The target is the bacterial ferric uptake regulation protein.

Target sequence: MEAEALVRDLRSEGLRITAARRAICDALAANQGEHLNATEIRQRAEEGSGIRIDQSTVYRTIDVLERLDVLHHIHLGHGPAIVHLSAETDHQHLVCEHCGKMVDIPIDEVVEAFESLAHRHSFTSIQGTHFAIVGTCGDCATG

Starting binder sequence: RKMTKVEADDVLDRVEDLANAQGISLKELFNKIEPELIKELKEKGGFDDESISLLIEMFREYVRRDQ

The predicted pose of the binder on its target:
Amino acid sequence: MEAEALVRDLRSEGLRITAARRAICDALAANQGEHLNATEIRQRAEEGSGIRIDQSTVYRTIDVLERLDVLHHIHLGHGPAIVHLSAETDHQHLVCEHCGKMVDIPIDEVVEAFESLAHRHSFTSIQGTHFAIVGTCGDCATG
Amino acid sequence: RKMTKVEADDVLDRVEDLANAQGISLKELFNKIEPELIKELKEKGGFDDESISLLIEMFREYVRRDQ
Repeated sequence: MEAEALVRDLRSEGLRITAARRAICDALAANQGEHLNATEIRQRAEEGSGIRIDQSTVYRTIDVLERLDVLHHIHLGHGPAIVHLSAETDHQHLVCEHCGKMVDIPIDEVVEAFESLAHRHSFTSIQGTHFAIVGTCGDCATG
Repeated sequence: RKMTKVEADDVLDRVEDLANAQGISLKELFNKIEPELIKELKEKGGFDDESISLLIEMFREYVRRDQ
């Protein structure tokens, strides 16, 4: 079902649904509980479809979906960004840099804190709210 | 005429389909056919030089992301 929603989103932008773009949508939907970068998404899409998919097609598809606020890039410090589907358009994440555990935080709590900080430093507009708060989860911190 | 992002994506998708049919990478095929692709986009597609340049830059930027 969610794969078909991604396909409809691409189609609504006027894109034809090639076998490669379908495979990418299937991989995104099937792996939404995992923390995969764009290269890993390509690998899963190739495994699931049996066709070769160019990495640039993965980036182009992800960029369209990100423009539609259907997915985000989450940066874990070093290394490639994690691609994450949003069931909702307005929440942020706590992400464990060691195991990739992800916790959703209500966006309003994050925005309020950041707007308060911005106002104290004479900023009046905050953009680029799609990010991860990277840390170490309790399991990884104990060992 | 000007090329939209959707049209540029469609061009690259079609090149990818052809590359897969030939068993080579999109990058390899694109580099081989670039002069002829530019000519066809200009002559048969009617796209202006600026739009064609943007297509090529878009492709090269995405290839760099493959790093």

Every structure and binding outcome here comes from prediction, and none has been measured.

Problem: What happens with phenylalanine in place of both Asp9, in the binder's first helix, and Leu26, in its second?

Solution: The candidate comes out behind the starting design in the prediction, with no reliable placement on the target. Asp9 forms salt bridges with the target's Arg21 and Arg60, which an uncharged ring cannot do, while Leu26 rests against the target's Asp54. Lost charge pairing is a plausible cause, but either replacement could be responsible. The starting design remains the template, the best design so far.

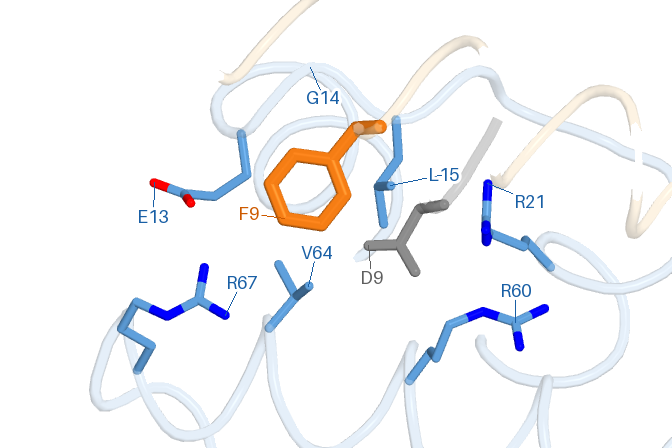
Phenylalanine in place of Asp9 near the target's Leu15, Arg21 and Arg60, with the old side chain gray, the new one orange and target residues blue. These views use one predicted model apiece and draw its polar contacts as dashes; only those that persist from model to model count as bonds in the text.

Problem: How does tyrosine in place of Phe59, in the third helix, fare?

Solution: It comes out ahead in the prediction and becomes the template. Both rings only graze the target's Ser56, so the contacts do not explain why the added hydroxyl helps.

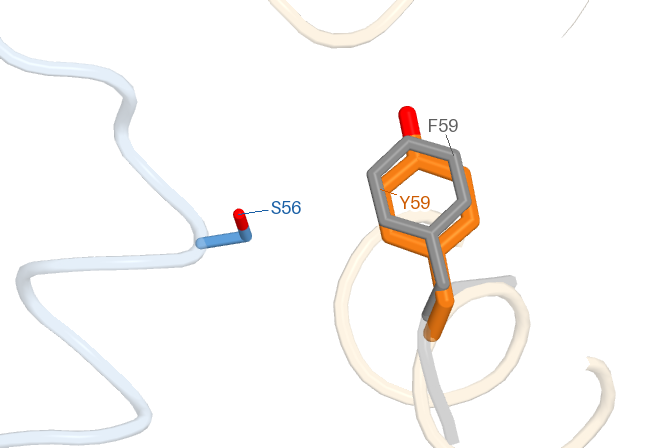
Tyrosine in place of Phe59, beside the target's Ser56.

Problem: What follows from alanine in place of Val6, in the first helix?

Solution: The prediction puts this candidate behind, and Val6 stays. Valine lies against Gly14 in a target loop, and with alanine the binder finds no dependable pose. This template may need the larger side chain's contact.

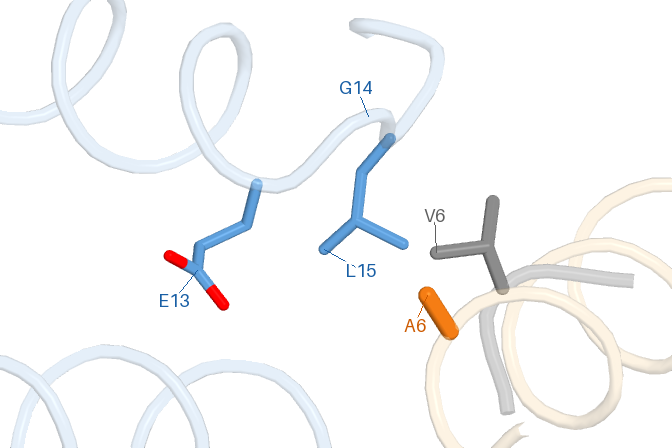
Alanine in place of Val6, near the target's Glu13, Gly14 and Leu15.

Problem: What about asparagine in place of Asp10, in the first helix?

Solution: Asparagine comes out ahead in the prediction and is carried forward. Aspartate forms a salt bridge with the target's Arg16, whereas asparagine hydrogen-bonds to the backbone of the target's Gly14 and Arg16 and touches Leu15. An amide can both donate and accept hydrogen bonds, which probably suits this loop better than a charge does.

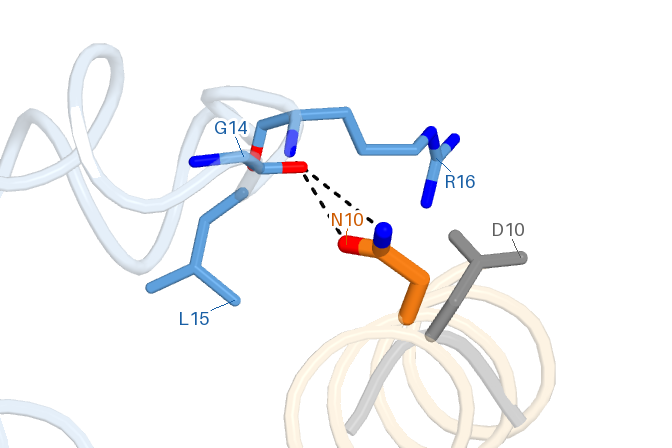
Asparagine in place of Asp10, with the target's Gly14, Leu15 and Arg16.

Problem: How does alanine in place of Val6 fare on the present template?

Solution: This time it comes out ahead in the prediction, and it is kept. Valine here touches the target's Glu13, Gly14 and Leu15, and alanine reaches only Gly14. However, the binder's Asn10 now settles against the target's Arg16, and its Asp13 against Arg21. Asn10 is the only difference from the earlier attempt, so perhaps, once it holds the loop, a smaller neighbor lets the helix seat better.

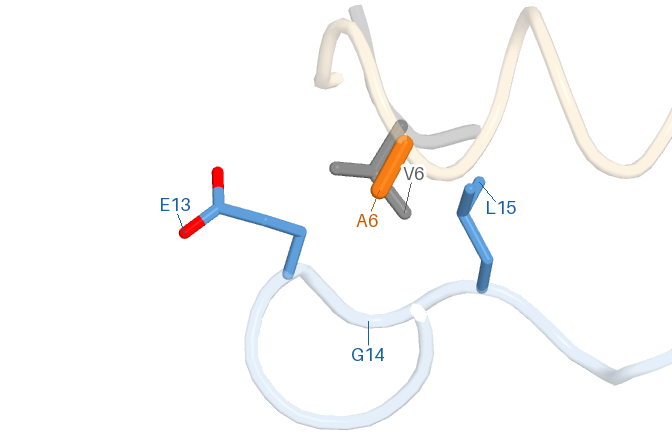
Alanine in place of Val6, beside the target's Glu13, Gly14 and Leu15.

Problem: What comes of isoleucine in place of Asp66, in the third helix?

Solution: The candidate falls behind in the prediction and is set aside. Isoleucine keeps aspartate's contacts with the target's Gln55 and Tyr59 and adds Ser56. Elsewhere, the binder's Asp9 gains a backbone hydrogen bond with the target's Arg60, but the close fits just gained by Asn10 and Asp13 disappear. A local gain may be costing the first helix its seating.

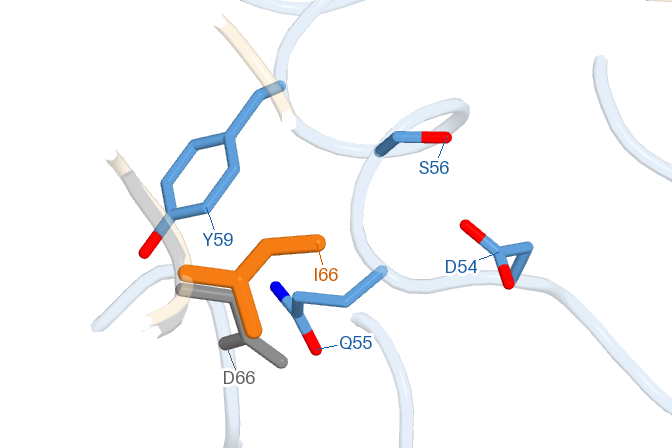
Isoleucine in place of Asp66, near the target's Gln55, Ser56 and Tyr59.

Problem: What happens with valine in place of Glu16 and leucine in place of Asp17, both in the first helix, plus threonine in place of Asp66?

Solution: This combination comes out far behind in the prediction, with no trustworthy pose, and the template stands. Glu16 hydrogen-bonds to the target's Thr57 and the backbone of Asp54, which valine's side chain cannot do. Asp17 touches the target's Thr18, and Asp66 its Gln55 and Tyr59. With all of them replaced, the blame cannot be assigned.

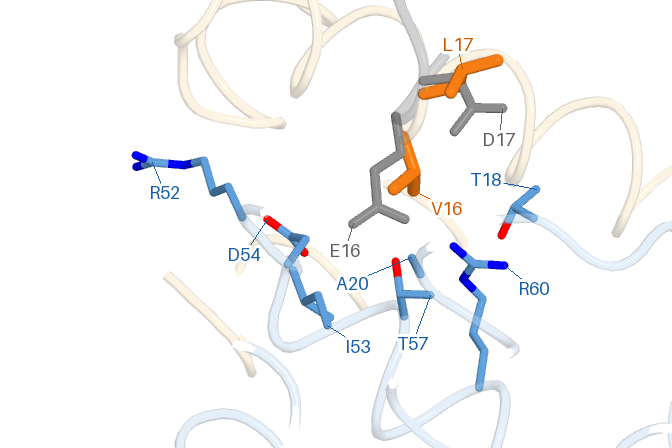
Valine in place of Glu16 and leucine in place of Asp17, laid onto the template's pose near the target's Thr18, Asp54 and Thr57.

Problem: What about phenylalanine in place of Glu16, with glutamate in place of Tyr62 in the third helix?

Solution: The prediction leaves this pair far behind and cannot place the binder with confidence, so neither is kept. Tyr62 lies across the target's Ser56, Tyr59, Arg60 and Asp63, hydrogen-bonding to the last. Glutamate would remove that broad ring and bring negative charge near Asp63, while phenylalanine gives up Glu16's hydrogen bonds. Either could be enough.

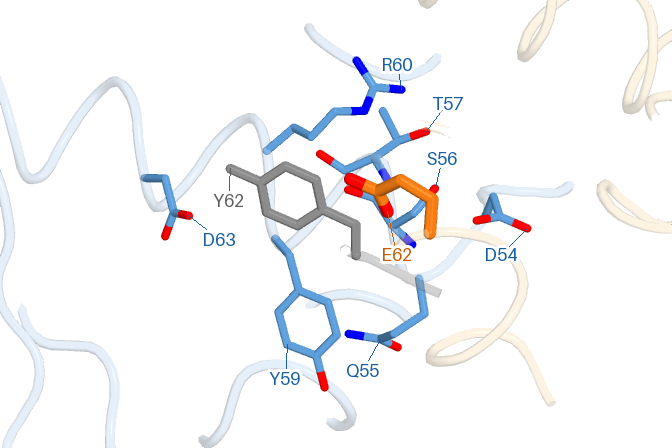
Glutamate in place of Tyr62, laid onto the template's pose by the target's Ser56, Tyr59, Arg60 and Asp63.

Problem: What follows from serine in place of Lys5, in the first helix, with glutamate in place of Asp9 and methionine in place of Leu26?

Solution: Together they come out ahead in the prediction and form the new template. Lys5 sits near the target's like-charged Arg67, whereas serine makes no lasting contact. Glu9 keeps the salt bridges with the target's Arg21 and Arg60 and also lies along Arg60, and Met26 touches Asp54 as leucine does. The binder's Asn10 loses contact with Leu15, and its Asp13 fits less closely against Arg21. Reduced repulsion and a longer acid may both help, though neither is tested alone.

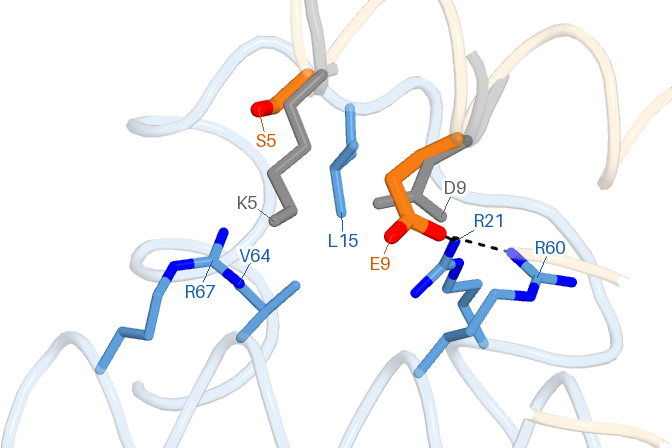
Glutamate in place of Asp9 and serine in place of Lys5, near the target's Arg21, Arg60 and Arg67.

Problem: How does leucine in place of Glu16 fare alongside isoleucine in place of Asp17?

Solution: The candidate lands far behind in the prediction, without a reliable pose, and is dropped. Asp17 only brushes the target's Thr18, so suspicion falls mainly on losing Glu16's hydrogen bonds to Asp54 and Thr57, although the replacements are not separated.

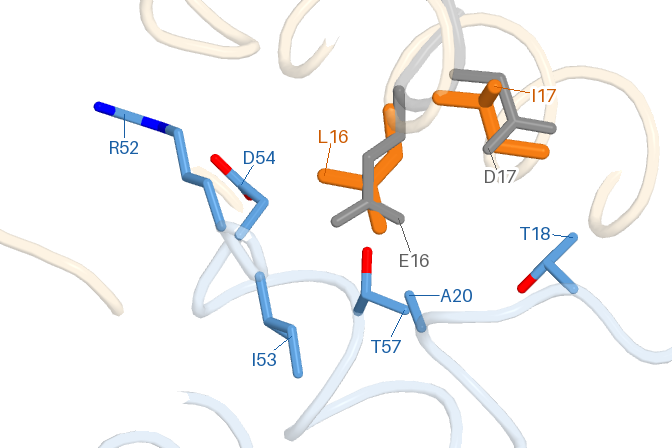
Leucine in place of Glu16 and isoleucine in place of Asp17, laid onto the template's pose near the target's Thr18, Asp54 and Thr57.

Problem: What comes of arginine in place of Glu16 alone?

Solution: It comes out far behind in the prediction, again with no convincing placement, and Glu16 stays. This isolates the position. Arginine is long and polar, but its side chain donates hydrogen bonds where glutamate accepts them. The site at the target's Asp54 backbone and Thr57 seems to need an acceptor, which the valine, phenylalanine and leucine side chains also lack.

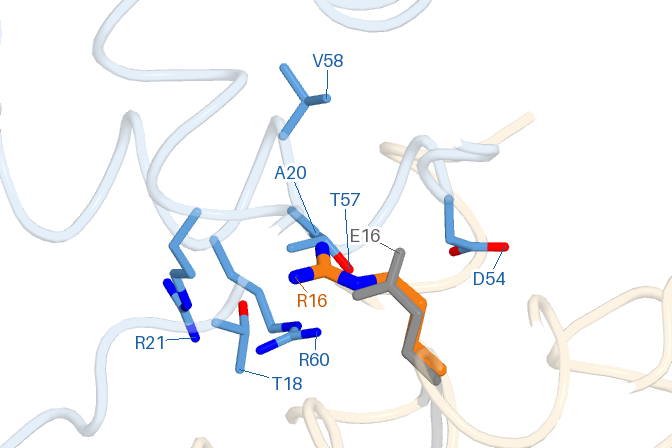
Arginine in place of Glu16, laid onto the template's pose near the target's Arg21, Asp54, Thr57 and Arg60.

Problem: What happens with lysine in place of Ser25, in the loop after the first helix?

Solution: The candidate comes out level in the prediction, and the template is unchanged. Either residue merely skims the target's Arg52, which suggests that this side chain contributes little.

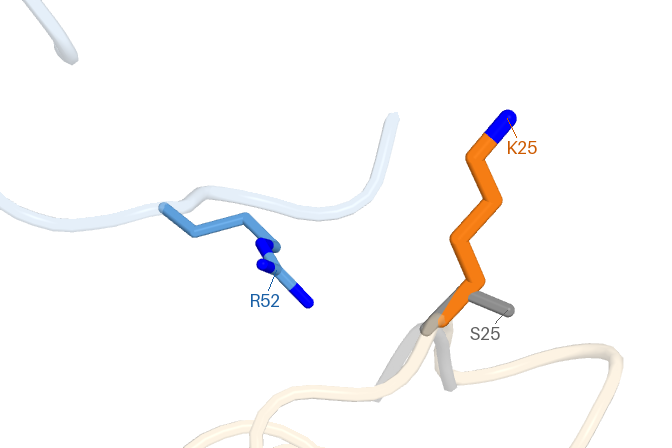
Lysine in place of Ser25, beside the target's Arg52.

Problem: What about alanine in place of Arg14, in the first helix, with methionine in place of Leu55, in the third?

Solution: The prediction puts this pair ahead, and both are carried forward. The binder's Arg14 sits close to the target's Arg16, and alanine removes that meeting of positive charges. The binder's Asp13 also regains its close fit against the target's Arg21. Neither residue at position 55 holds a contact with the target, so relief of repulsion is the likelier explanation, though methionine could act through the binder's fold.

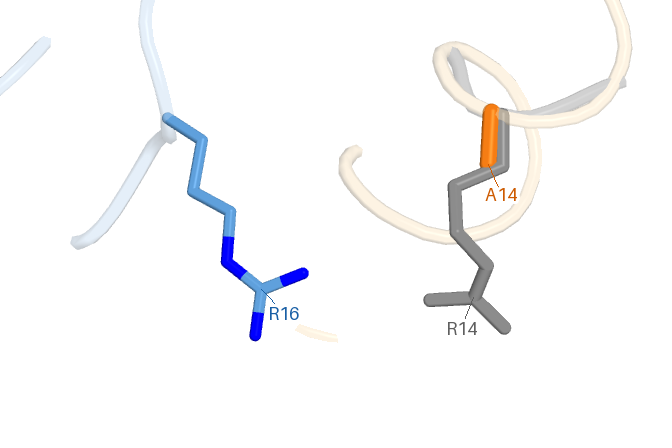
Alanine in place of Arg14, near the target's Arg16.

Problem: What follows from arginine in place of Glu16, together with methionine in place of Arg65 in the third helix?

Solution: This candidate trails far behind in the prediction, has no dependable pose and is discarded. Arg65 rests on the target's Tyr59 and forms a salt bridge with Asp63, which methionine cannot make. Since arginine at position 16 already does badly alone, the result says little about Arg65.

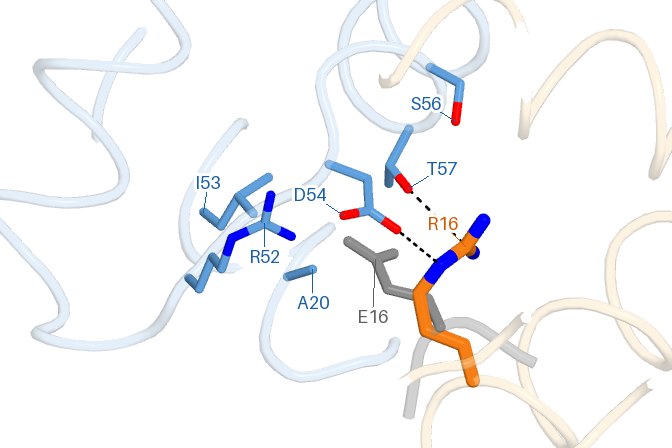
Arginine in place of Glu16, near the target's Asp54, Ser56 and Thr57.

Problem: How does lysine in place of the binder's Tyr59 fare?

Solution: Lysine comes out far behind in the prediction, leaving the binder's placement uncertain, so tyrosine stays. The ring now rests against the target's Ser56, but that modest contact hardly explains so large a loss. Phenylalanine also supports a pose, so an aromatic ring here may help hold the binder's helices together.

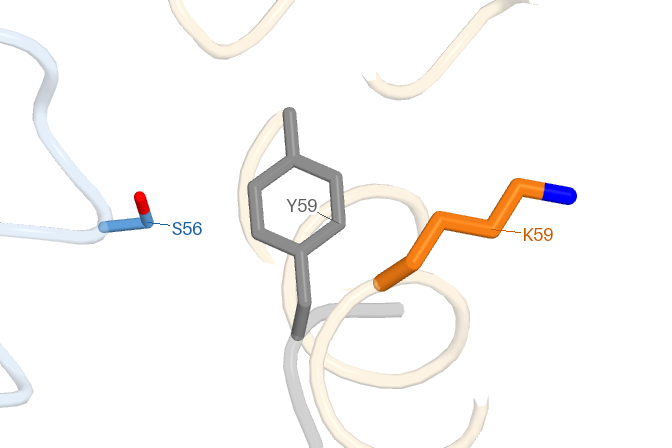
Lysine in place of the binder's Tyr59, laid onto the template's pose beside the target's Ser56.

Problem: What comes of glutamine in place of Asn20, in the first helix?

Solution: The prediction shows about a tie, and Asn20 is retained. Both amides hydrogen-bond to the backbone of the target's Arg52, so either length seems to serve. A new contact between the binder's Asp17 and the target's Thr18 brings no clear advantage.

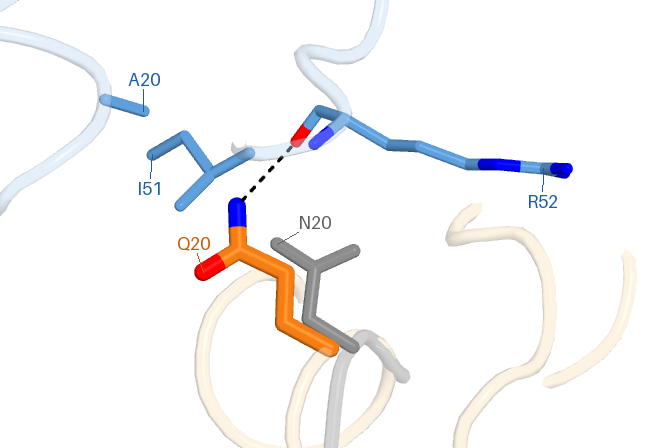
Glutamine in place of Asn20, near the target's Ala20, Ile51 and Arg52.

Problem: What happens with isoleucine in place of Asp13, in the first helix, proline in place of Met26 and phenylalanine in place of Tyr62?

Solution: The candidate comes out far behind in the prediction, and the template holds. Ile13 still touches the target's Arg21 but loses Thr18 and the salt bridges with Arg21 and Arg60. The binder's Glu16 pairs with those arginines instead and lets go of the Asp54 backbone, while Asn20 releases Arg52. Phe62 loses the target's Ser56 and the hydrogen bond to Asp63. Pro26 still meets Asp54 but may strain its helix. The polar network appears to rearrange, though no single replacement can be blamed.

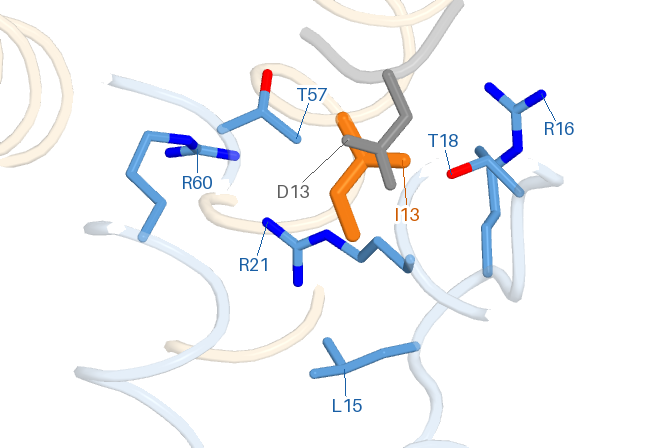
Isoleucine in place of Asp13, with the target's Thr18, Arg21 and Arg60.

The best design carries Ser5, Ala6, Glu9, Asn10, Ala14, Met26, Met55 and Tyr59, and it comes out far ahead of the starting design, with a confidently predicted interface.

Final binder sequence: RKMTSAEAENVLDAVEDLANAQGISMKELFNKIEPELIKELKEKGGFDDESISLMIEMYREYVRRDQ

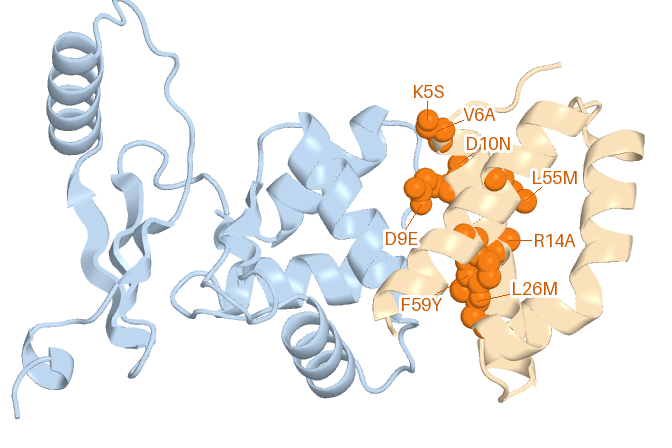
The final complex, with the target pale blue, the binder pale orange and the side chains that differ from the start as orange spheres.

The predictions favor a first helix with acids at positions 9 and 13, facing the target's Arg21 and Arg60, and glutamate at 16, hydrogen-bonding to Thr57 and the Asp54 backbone. They favor amides where the target offers backbone: asparagine at 10 for Gly14 and Arg16, and asparagine or glutamine at 20 for Arg52. Alanine is preferred at 6, but only with Asn10 present.

In the third helix, the predictions favor tyrosine at 59 and aspartate over isoleucine at 66. The best design also keeps Tyr62 and Arg65 against the target's Tyr59 and Asp63, though neither is tested alone. The predictions argue against lysine at 59, against arginine or hydrophobic side chains at 16 and, more tentatively, against positive charges at 5 and 14, beside the target's Arg67 and Arg16.